The target is an HTH domain-containing protein from a Planctomycetaceae bacterium.

Target sequence: MRYEQSLAIAKRHSRLVALIRSGKYSSPSLAEALEVSEQTIYRDIEFLKAQGLRIGSVRRAKGWAYQLLNESSRVLSQKRSSPQ

Starting nanobody, numbered sequentially along the chain: DVQLVESGGGLVNPGGSLRLSCAASGRPISTLSMGWFRQAPGKEREFVVAISYDGDTYDAVSLEGRFTISRDNAKNTVYLQINSLRPEDTAVYYCASLVILPLPDGGLRLYVNYWGQGTLVTVSS

A model of the two together, with the target as the first chain:
């Protein structure tokens, strides 16, 4: 149960960050796209910022949207669970 | 702000082992995901191994499990154990704090927040 909940949260965070990277989303539209509450979006963003994501805002015609300020890289890896 | 200082690099013989240390300050490493990267001369910096804040570890498939990350939360220090050293492991090794986002295809997307200054490992030929 804990593992499955943690995996579901990790998948939501990955999807959330992909949407933020597009530069087109605010809290309501992220909540709609991910089918969660805006409070969940706010909590996720605060957690991701605490982890080191640099999430800012960009001005758009219809208001503000999130933008991602970090550079990213994509790597091939294998997971190894560790008690540490 | 997080500061990262690597140590433990040096000249080693092929087949040997080496443990690198990364002392962190500014935040407890128990709240961070941490990783090791390396850059060989003339090559791009490449991912080696990482540990997520919740303890899961990830290693680069190409490195065949010769690299192990661990941490000591009480000392606020992350370690890289390198075994069966080869001349191609010669590189500057960098500690980093990062965000680890698993991808559906089994890979990772990594966002590095802070880098250390690096420590040189030279494996004699």
């Amino acid at each position: 149960m804990r593992y499955e909940q943690s995996l579901a949260i990790a998948k939501r965070h990955s999807r959330l960050v992909a949407l933020i990277r597009s530069g087109k989303y605010s809290s309501p539209s992220l909540a709609e796209a991910l089918e969660v509450s805006e409070q969940t979006i706010y909590r996720d963003i605060e957690f991701l910022k605490a982890q080191g994501l640099r999430i800012g805002s960009v001005r758009r015609a219809k208001g503000w949207a999130y933008q991602l300020l970090n550079e990213s890289s994509r790597v091939l890896s294998q997971k190894r669970s560790s008690p540490q | 702000d997080v500061q990262l200082v690597e140590s433990g690099g040096g000249l080693v013989n092929p087949g040997g082992s080496l443990r690198l240390s990364c002392a962190a300050s500014g935040r407890p490493i128990s709240t961070l995901s941490m990783g090791w990267f390396r850059q060989a001369p003339g090559k791009e910096r490449e991912f080696v191994v990482a540990i997520s804040y919740d303890g899961d570890t990830y290693d680069a498939v190409s490195l065949e499990g010769r690299f192990t990350i661990s941490r000591d939360n009480a000392k606020n220090t992350v370690y890289l154990q390198i075994n069966s050293l080869r001349p191609e492991d010669t590189a500057v090794y960098y500690c980093a704090s990062l965000v680890i986002l698993p991808l559906p295809d089994g890979g990772l997307r990594l966002y590095v927040n802070y880098w250390g200054q690096g420590t040189l490992v030279t494996v004699s030929s």

All structures and binding changes described here are computational predictions rather than experimental observations.

## Variant 1: R109E

R109E likely leaves complex formation unaffected. Arg109, in the binder's CDR3, hydrogen bonds to target Ser72 but lies near the like charges of Arg21 and Arg74. Glutamate forms a salt bridge with Arg21 and gives up the hydrogen bond, so gain and loss may cancel. The starting design remains the parent sequence.

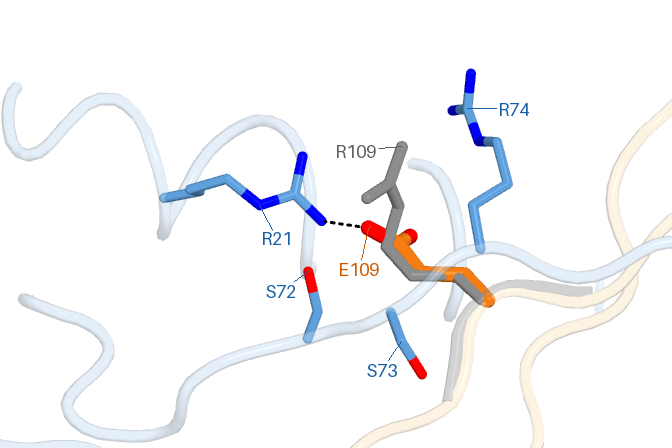
R109E beside target Arg21, Ser72 and Arg74, with the old side chain gray, the new one orange and target residues blue. The close-ups each come from a single predicted structure, whose polar contacts are dashed; the discussion ignores those that don't recur across predictions.

## Variant 2: D56S

With D56S, predicted binding improves relative to the parent sequence. Asp56 in CDR2 forms a salt bridge with target Lys79, whereas serine has no stable contact. However, binder Thr57 gains backbone hydrogen bonds to target Ser81, and Asp59 gains one to Ser77. The replacement may let CDR2 align better with the target strand, outweighing the loss of the salt bridge and of hydrogen bonds from binder Tyr111 and Asn113. This variant becomes the parent sequence.

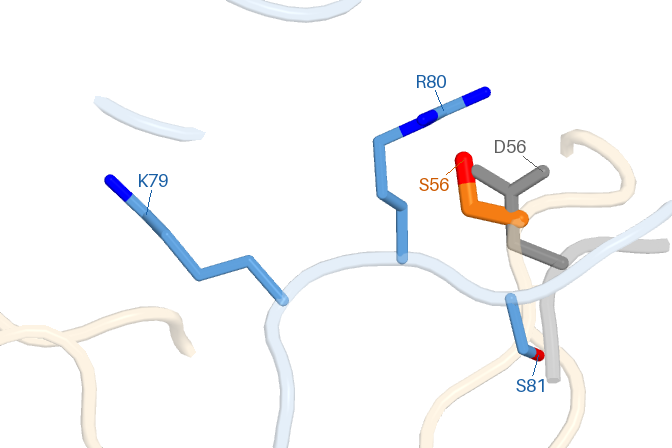
D56S with target Lys79, Arg80 and Ser81.

## Variant 3: L103F

L103F is predicted to weaken binding. Leucine and phenylalanine both rest against target Arg74 from this CDR3 position, so the ring finds no new partner. Meanwhile, CDR2 loses backbone hydrogen bonds to target Ser77 and Ser81, a distant effect that the local contacts do not explain. Leu103 stays.

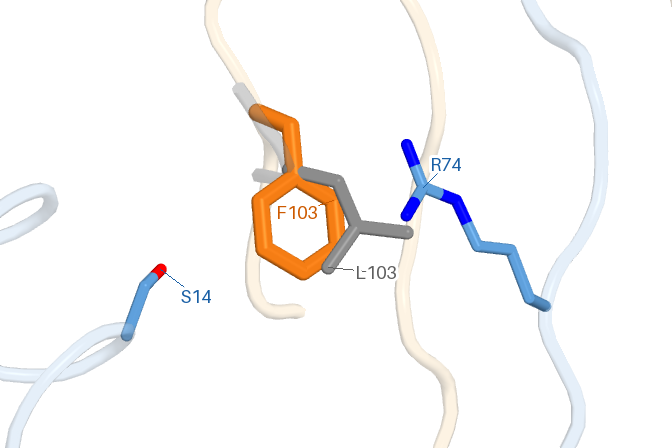
L103F with target Ser14 and Arg74.

## Variant 4: Y53N + D54H

Y53N + D54H likely makes little difference to complex formation. In CDR2, Tyr53 loses its packing against target Phe47, and Asp54 its hydrogen bond to Ser6; the new side chains only graze the target. Possibly in compensation, binder Val112 gains backbone hydrogen bonds to target Asn70 and Glu71. Neither replacement is kept.

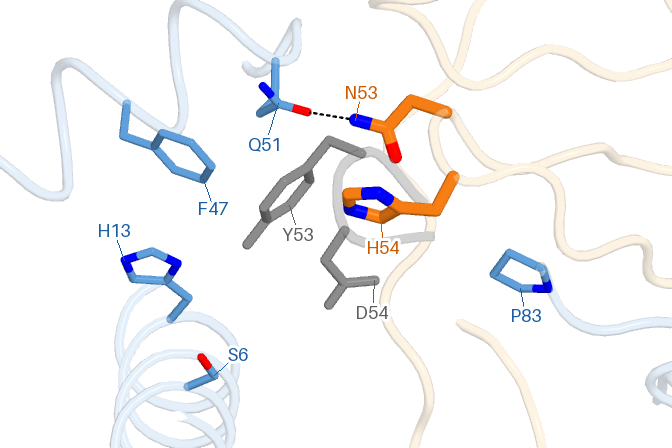
Y53N + D54H with target Ser6, Phe47, Gln51 and Pro83.

## Variant 5: T31I + L103F

For T31I + L103F, computed binding stays level with the parent sequence. Position 31 in CDR1 bonds to target Gln51 through its backbone, which isoleucine does as readily as threonine. Phe103 again lies against target Arg74. Since L103F alone is unfavorable, T31I may offset it, perhaps through the contacts that appear between binder Tyr53 and target Gln51 and around binder Val112. The parent sequence is unchanged.

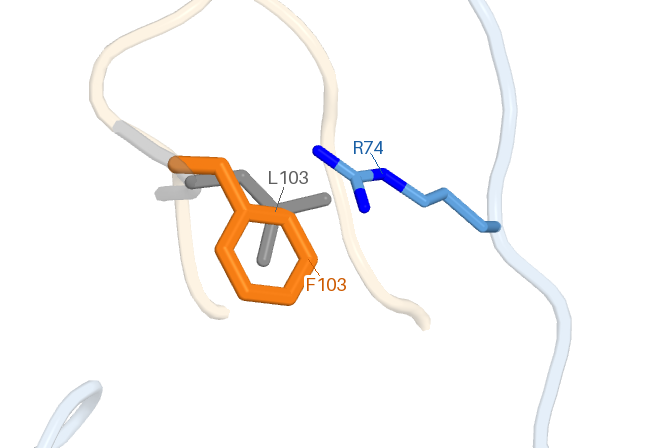
The L103F replacement with target Arg74.

## Variant 6: D54H + L110S

D54H + L110S has no appreciable effect on modelled binding. His54 again lacks the hydrogen bond to target Ser6. In CDR3, Ser110 preserves the backbone pairing with target Ser73 and trades leucine's packing on Val75 for another hydrogen bond to Ser73. That polar contact may repay the hydrophobic one, although the paired replacement prevents a firm conclusion. Neither is carried forward.

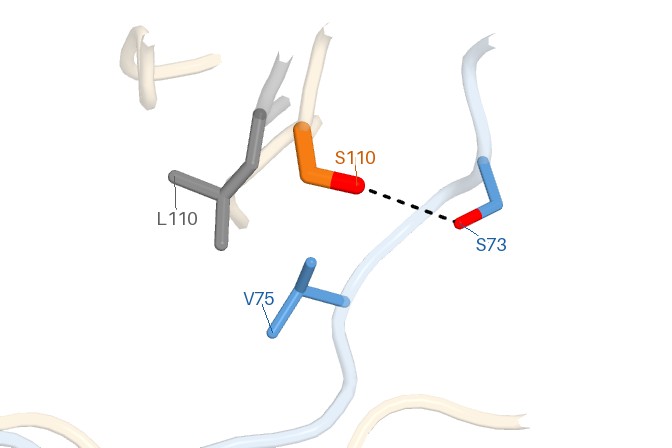
The L110S replacement with target Ser73 and Val75.

## Variant 7: L32S

L32S likely disfavors complex formation. Leu32 in CDR1 only brushes target Ala50 and Gln51, and serine makes no lasting contact. So small a direct loss hardly accounts for the result. Leucine may instead support the neighboring loops, since binder Leu101 and Tyr111 lose packing against target Ser14 and Glu71, respectively. Leu32 is retained.

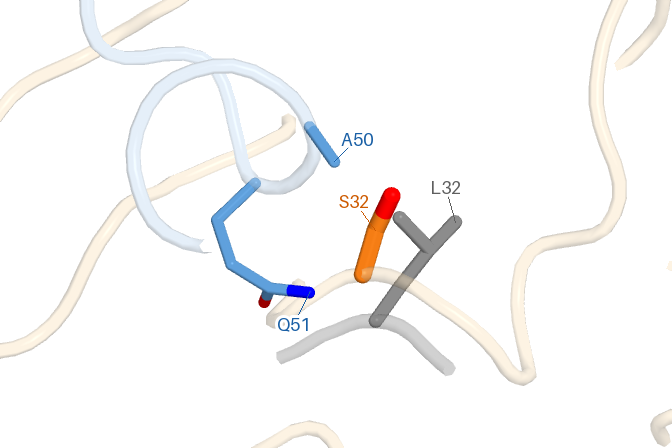
L32S with target Ala50 and Gln51.

## Variant 8: D105A

After D105A, predicted binding is much like that of the parent sequence. Alanine removes a salt bridge between CDR3 and target Arg74, and binder Thr57 also loses its hydrogen bonds to target Ser81. Ion pairs near solvent often contribute little, because both charges must shed water to meet, and this may be such a case. Asp105 stays.

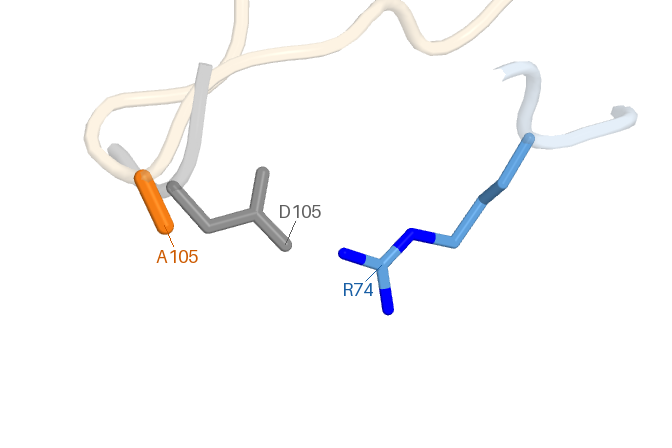
D105A with target Arg74.

## Variant 9: L110G

L110G is expected to weaken binding. The backbone still pairs with target Ser73, but the packing against Val75 disappears, as does the pairing of binder Asp59 with target Gln78. Unlike serine, glycine offers no substitute contact, and its flexibility may make a strand-like conformation more costly to hold. The parent sequence keeps Leu110.

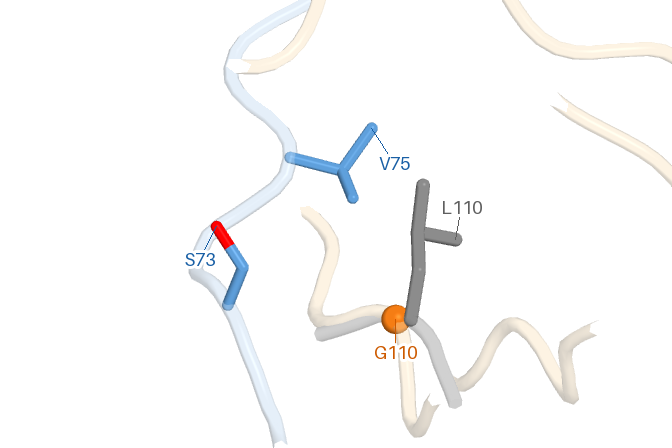
L110G with target Ser73 and Val75.

## Variant 10: R109E + V112Y

R109E + V112Y likely favors complex formation. Glu109 replaces charge repulsion with salt bridges to target Arg21 and Arg74. Further along CDR3, where Val112 has no consistent contact, tyrosine lies along target Glu71, Ser72 and Ser73, hydrogen bonds to Ser73, and engages Asn70 and Glu71 through its backbone.

Because R109E alone is neutral, the gain probably comes from Tyr112 or from the two acting together. Similar backbone bonds appear with valine in variants 4 and 5 without a net benefit, so they may not be the whole explanation. Both replacements enter the parent sequence.

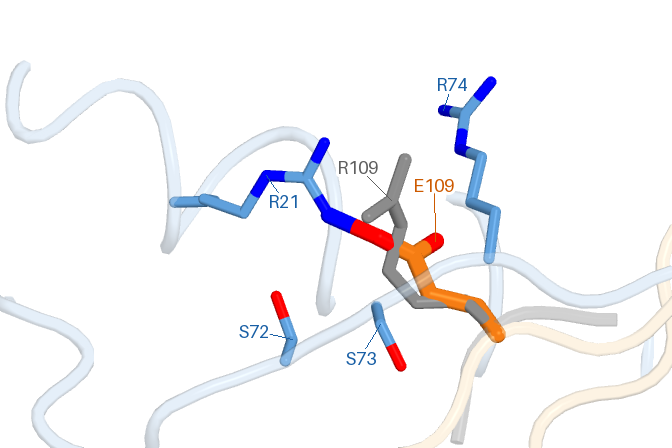
The R109E replacement with target Arg21, Ser72, Ser73 and Arg74.

## Variant 11: L108V + Y111T

With L108V + Y111T, modelled binding falls below that of the parent sequence. Both replacements shorten CDR3 side chains. Val108 keeps the backbone pairing with target Val75 but no longer packs against Val75 or Ser77. Thr111 gains a hydrogen bond to target Ser72, yet cannot reach Val17, Leu68 or Arg21 as tyrosine does. Reduced hydrophobic burial is a plausible cause, though it cannot be assigned to one position. Both are discarded.

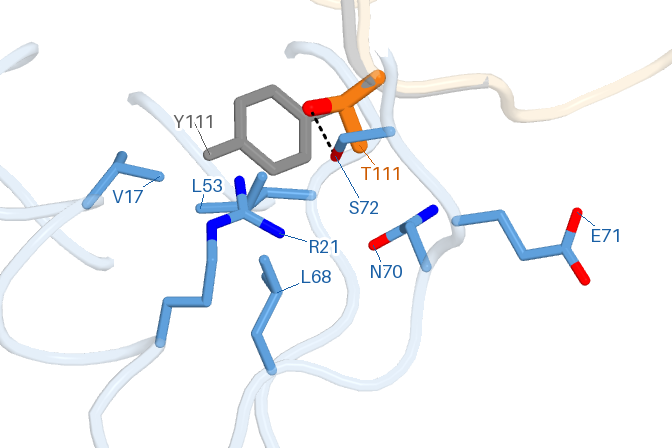
The Y111T replacement with target Val17, Arg21, Leu53, Leu68 and Ser72.

## Variant 12: S56R + T57I

S56R + T57I has no clear effect on predicted binding. Position 56 remains peripheral, with arginine skimming target Ser6, Leu7 and Ala10. Isoleucine lacks the hydroxyl of Thr57 and loses the hydrogen bonds to target Arg80 and Ser81, but it packs against Arg80. Nonpolar contact with arginine's long side chain may make up the difference. The parent sequence stands.

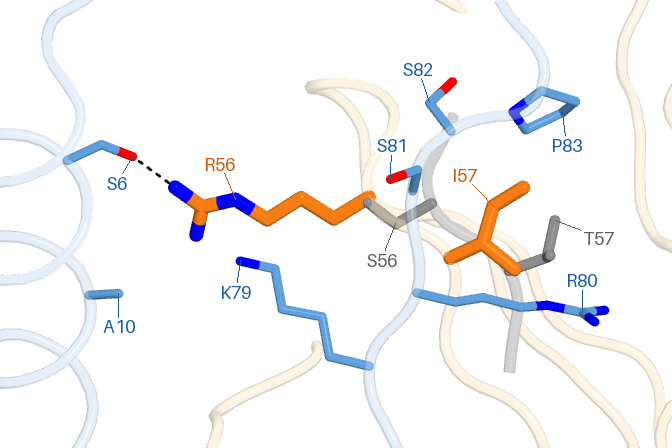
S56R + T57I with target Ser6, Ala10, Arg80 and Ser81.

## Variant 13: L101I + P102Y

L101I + P102Y likely promotes complex formation. These CDR3 residues face a target helix. Leu101 packs only against Val17, while isoleucine also reaches Ser14. Pro102 makes only glancing contact with target Ser14, whereas Tyr102 hydrogen bonds to it through the backbone. Branching at 101 and release of proline's constraint at 102 may together seat the loop better. The pair joins the parent sequence.

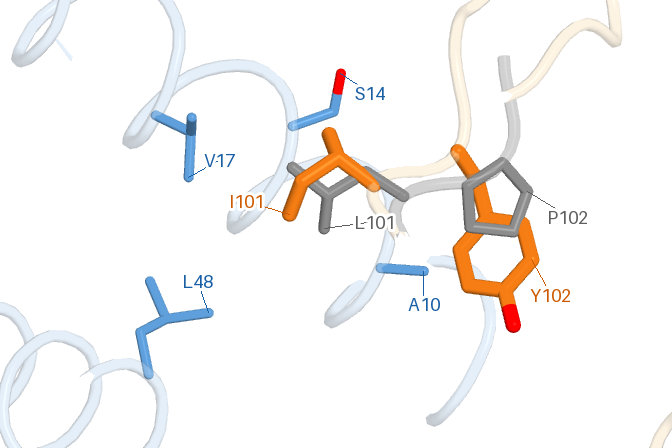
L101I + P102Y with target Ala10, Ser14, Val17 and Leu48.

## Variant 14: S56R + I101L

For S56R + I101L, computed binding declines relative to the parent sequence. Arg56 now lies against target Lys79, bringing like charges together, and binder Thr57 loses a hydrogen bond to the target Ser81 backbone. Returning to Leu101 forfeits the packing on target Ser14. Either replacement could be responsible, so Ser56 and Ile101 both remain.

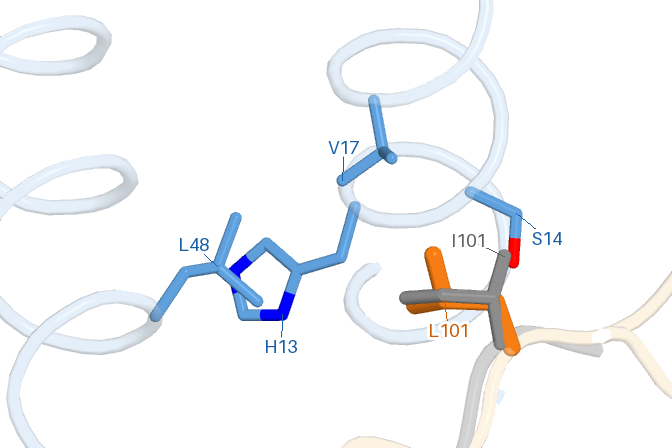
The I101L replacement with target His13, Ser14, Val17 and Leu48.

## Variant 15: T57S + L108Q

T57S + L108Q is predicted to weaken binding greatly. The binder shifts on the target, and Ser57 retains none of threonine's bonds to target Arg80 and Ser81. Gln108 bonds through its backbone to target Ser73 and Arg74, abandoning leucine's place at Val75 and Ser77. Binder Thr31 and Tyr53 also lose their hold on the target helix bearing Gln51. Disturbing two strand contacts at once may upset the register of the interface. The variant is set aside.

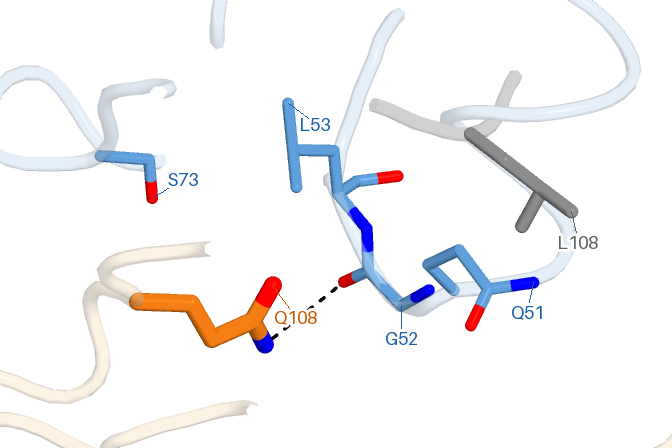
The L108Q replacement, with the old binder overlaid on the new pose, beside target Gln51, Gly52, Leu53 and Ser73.

## Variant 16: S56G + N113F

S56G + N113F likely disfavors complex formation strongly. Gly56, like serine, barely meets the target. In CDR3, Phe113 keeps asparagine's contact with target Gly52, adds packing on Gln51 and makes a backbone hydrogen bond to Arg54. These added contacts do not explain the outcome. Glycine might loosen CDR2, or the ring might suit its polar surroundings poorly. Neither replacement is adopted.

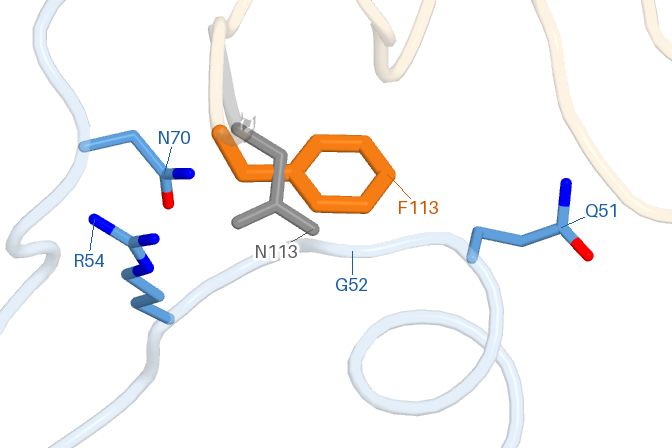
The N113F replacement with target Gln51, Gly52, Arg54 and Asn70.

## Variant 17: L108F

With L108F, predicted binding deteriorates relative to the parent sequence. The backbone pairing with target Val75 survives, but the ring packs against Gln78 instead of Val75 and Ser77. Binder Thr57 also loses its pairing with target Arg80. Taken with the valine and glutamine variants, this suggests that the site suits leucine's particular length and shape. Leu108 stays.

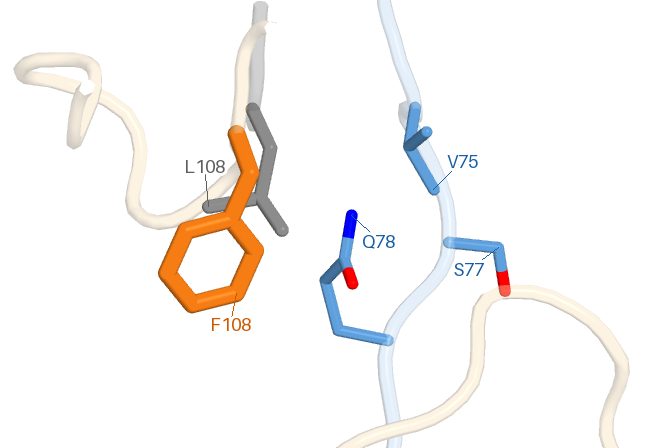
L108F with target Val75, Ser77 and Gln78.

## Variant 18: Y102L + Y112I

Y102L + Y112I has little effect on expected binding. Leu102 keeps the backbone hydrogen bond to target Ser14. Ile112 keeps those to target Asn70 and Glu71, and still packs on Glu71, but loses contact with Ser72 and Ser73. Binder Trp115 newly engages target Glu71, perhaps compensating. Neither aromatic ring therefore appears essential, and the parent sequence is retained.

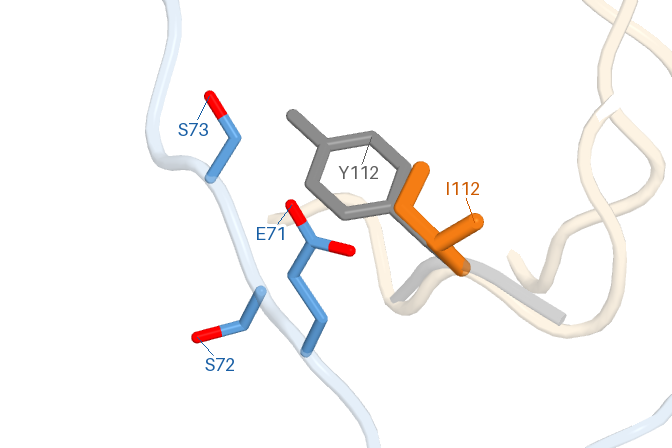
The Y112I replacement with target Glu71, Ser72 and Ser73.

## The resulting design

The best design overall is variant 13, which carries D56S + L101I + P102Y + R109E + V112Y. It is predicted to bind far better than the starting nanobody, with a confidently modelled interface.

Final sequence: DVQLVESGGGLVNPGGSLRLSCAASGRPISTLSMGWFRQAPGKEREFVVAISYDGSTYDAVSLEGRFTISRDNAKNTVYLQINSLRPEDTAVYYCASLVIIYLPDGGLELYYNYWGQGTLVTVSS

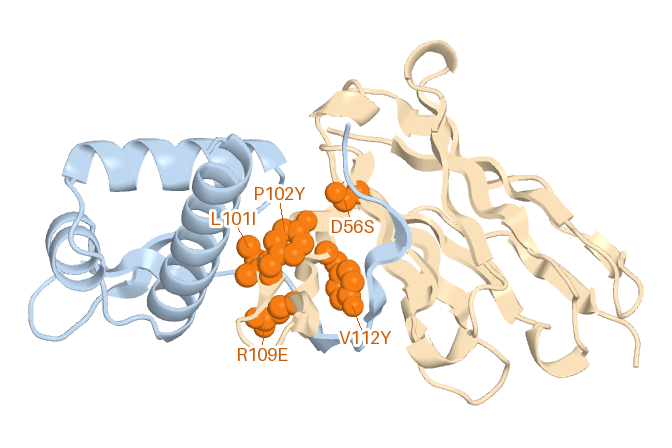
The final complex, with the target pale blue, the binder pale orange and side chains that differ from the start as orange spheres.

## What the target favors

The predictions favor a binder that pairs its backbone with the target segment from Asn70 to Ser81, using CDR3 positions 108, 110 and 112 and CDR2 positions 57 and 59. Leucine is preferred at 108, against target Val75 and Ser77. Position 110 appears to need a side chain, with leucine or possibly serine serving. At 112, tyrosine or isoleucine can lie against target Glu71, accompanied by Glu109 facing the target's arginines. Small, neutral serine suits position 56.

On the target's helical surface, the models favor Ile101 against Ser14 and Val17, followed by tyrosine or leucine at 102. They also support keeping the large Tyr111 across target Val17, Leu53 and Leu68, and Leu32 despite its slight direct contact.

The predictions argue against serine at 32, glycine at 110, phenylalanine alone at 103 and departures from leucine at 108. They disfavor T57S + L108Q and S56G + N113F most of all, and also L108V + Y111T and S56R + I101L, without isolating the individual replacements. Salt bridges from binder positions 56 and 105 appear dispensable, so well-fitting side chains along the paired backbone seem to matter more than charge matching alone.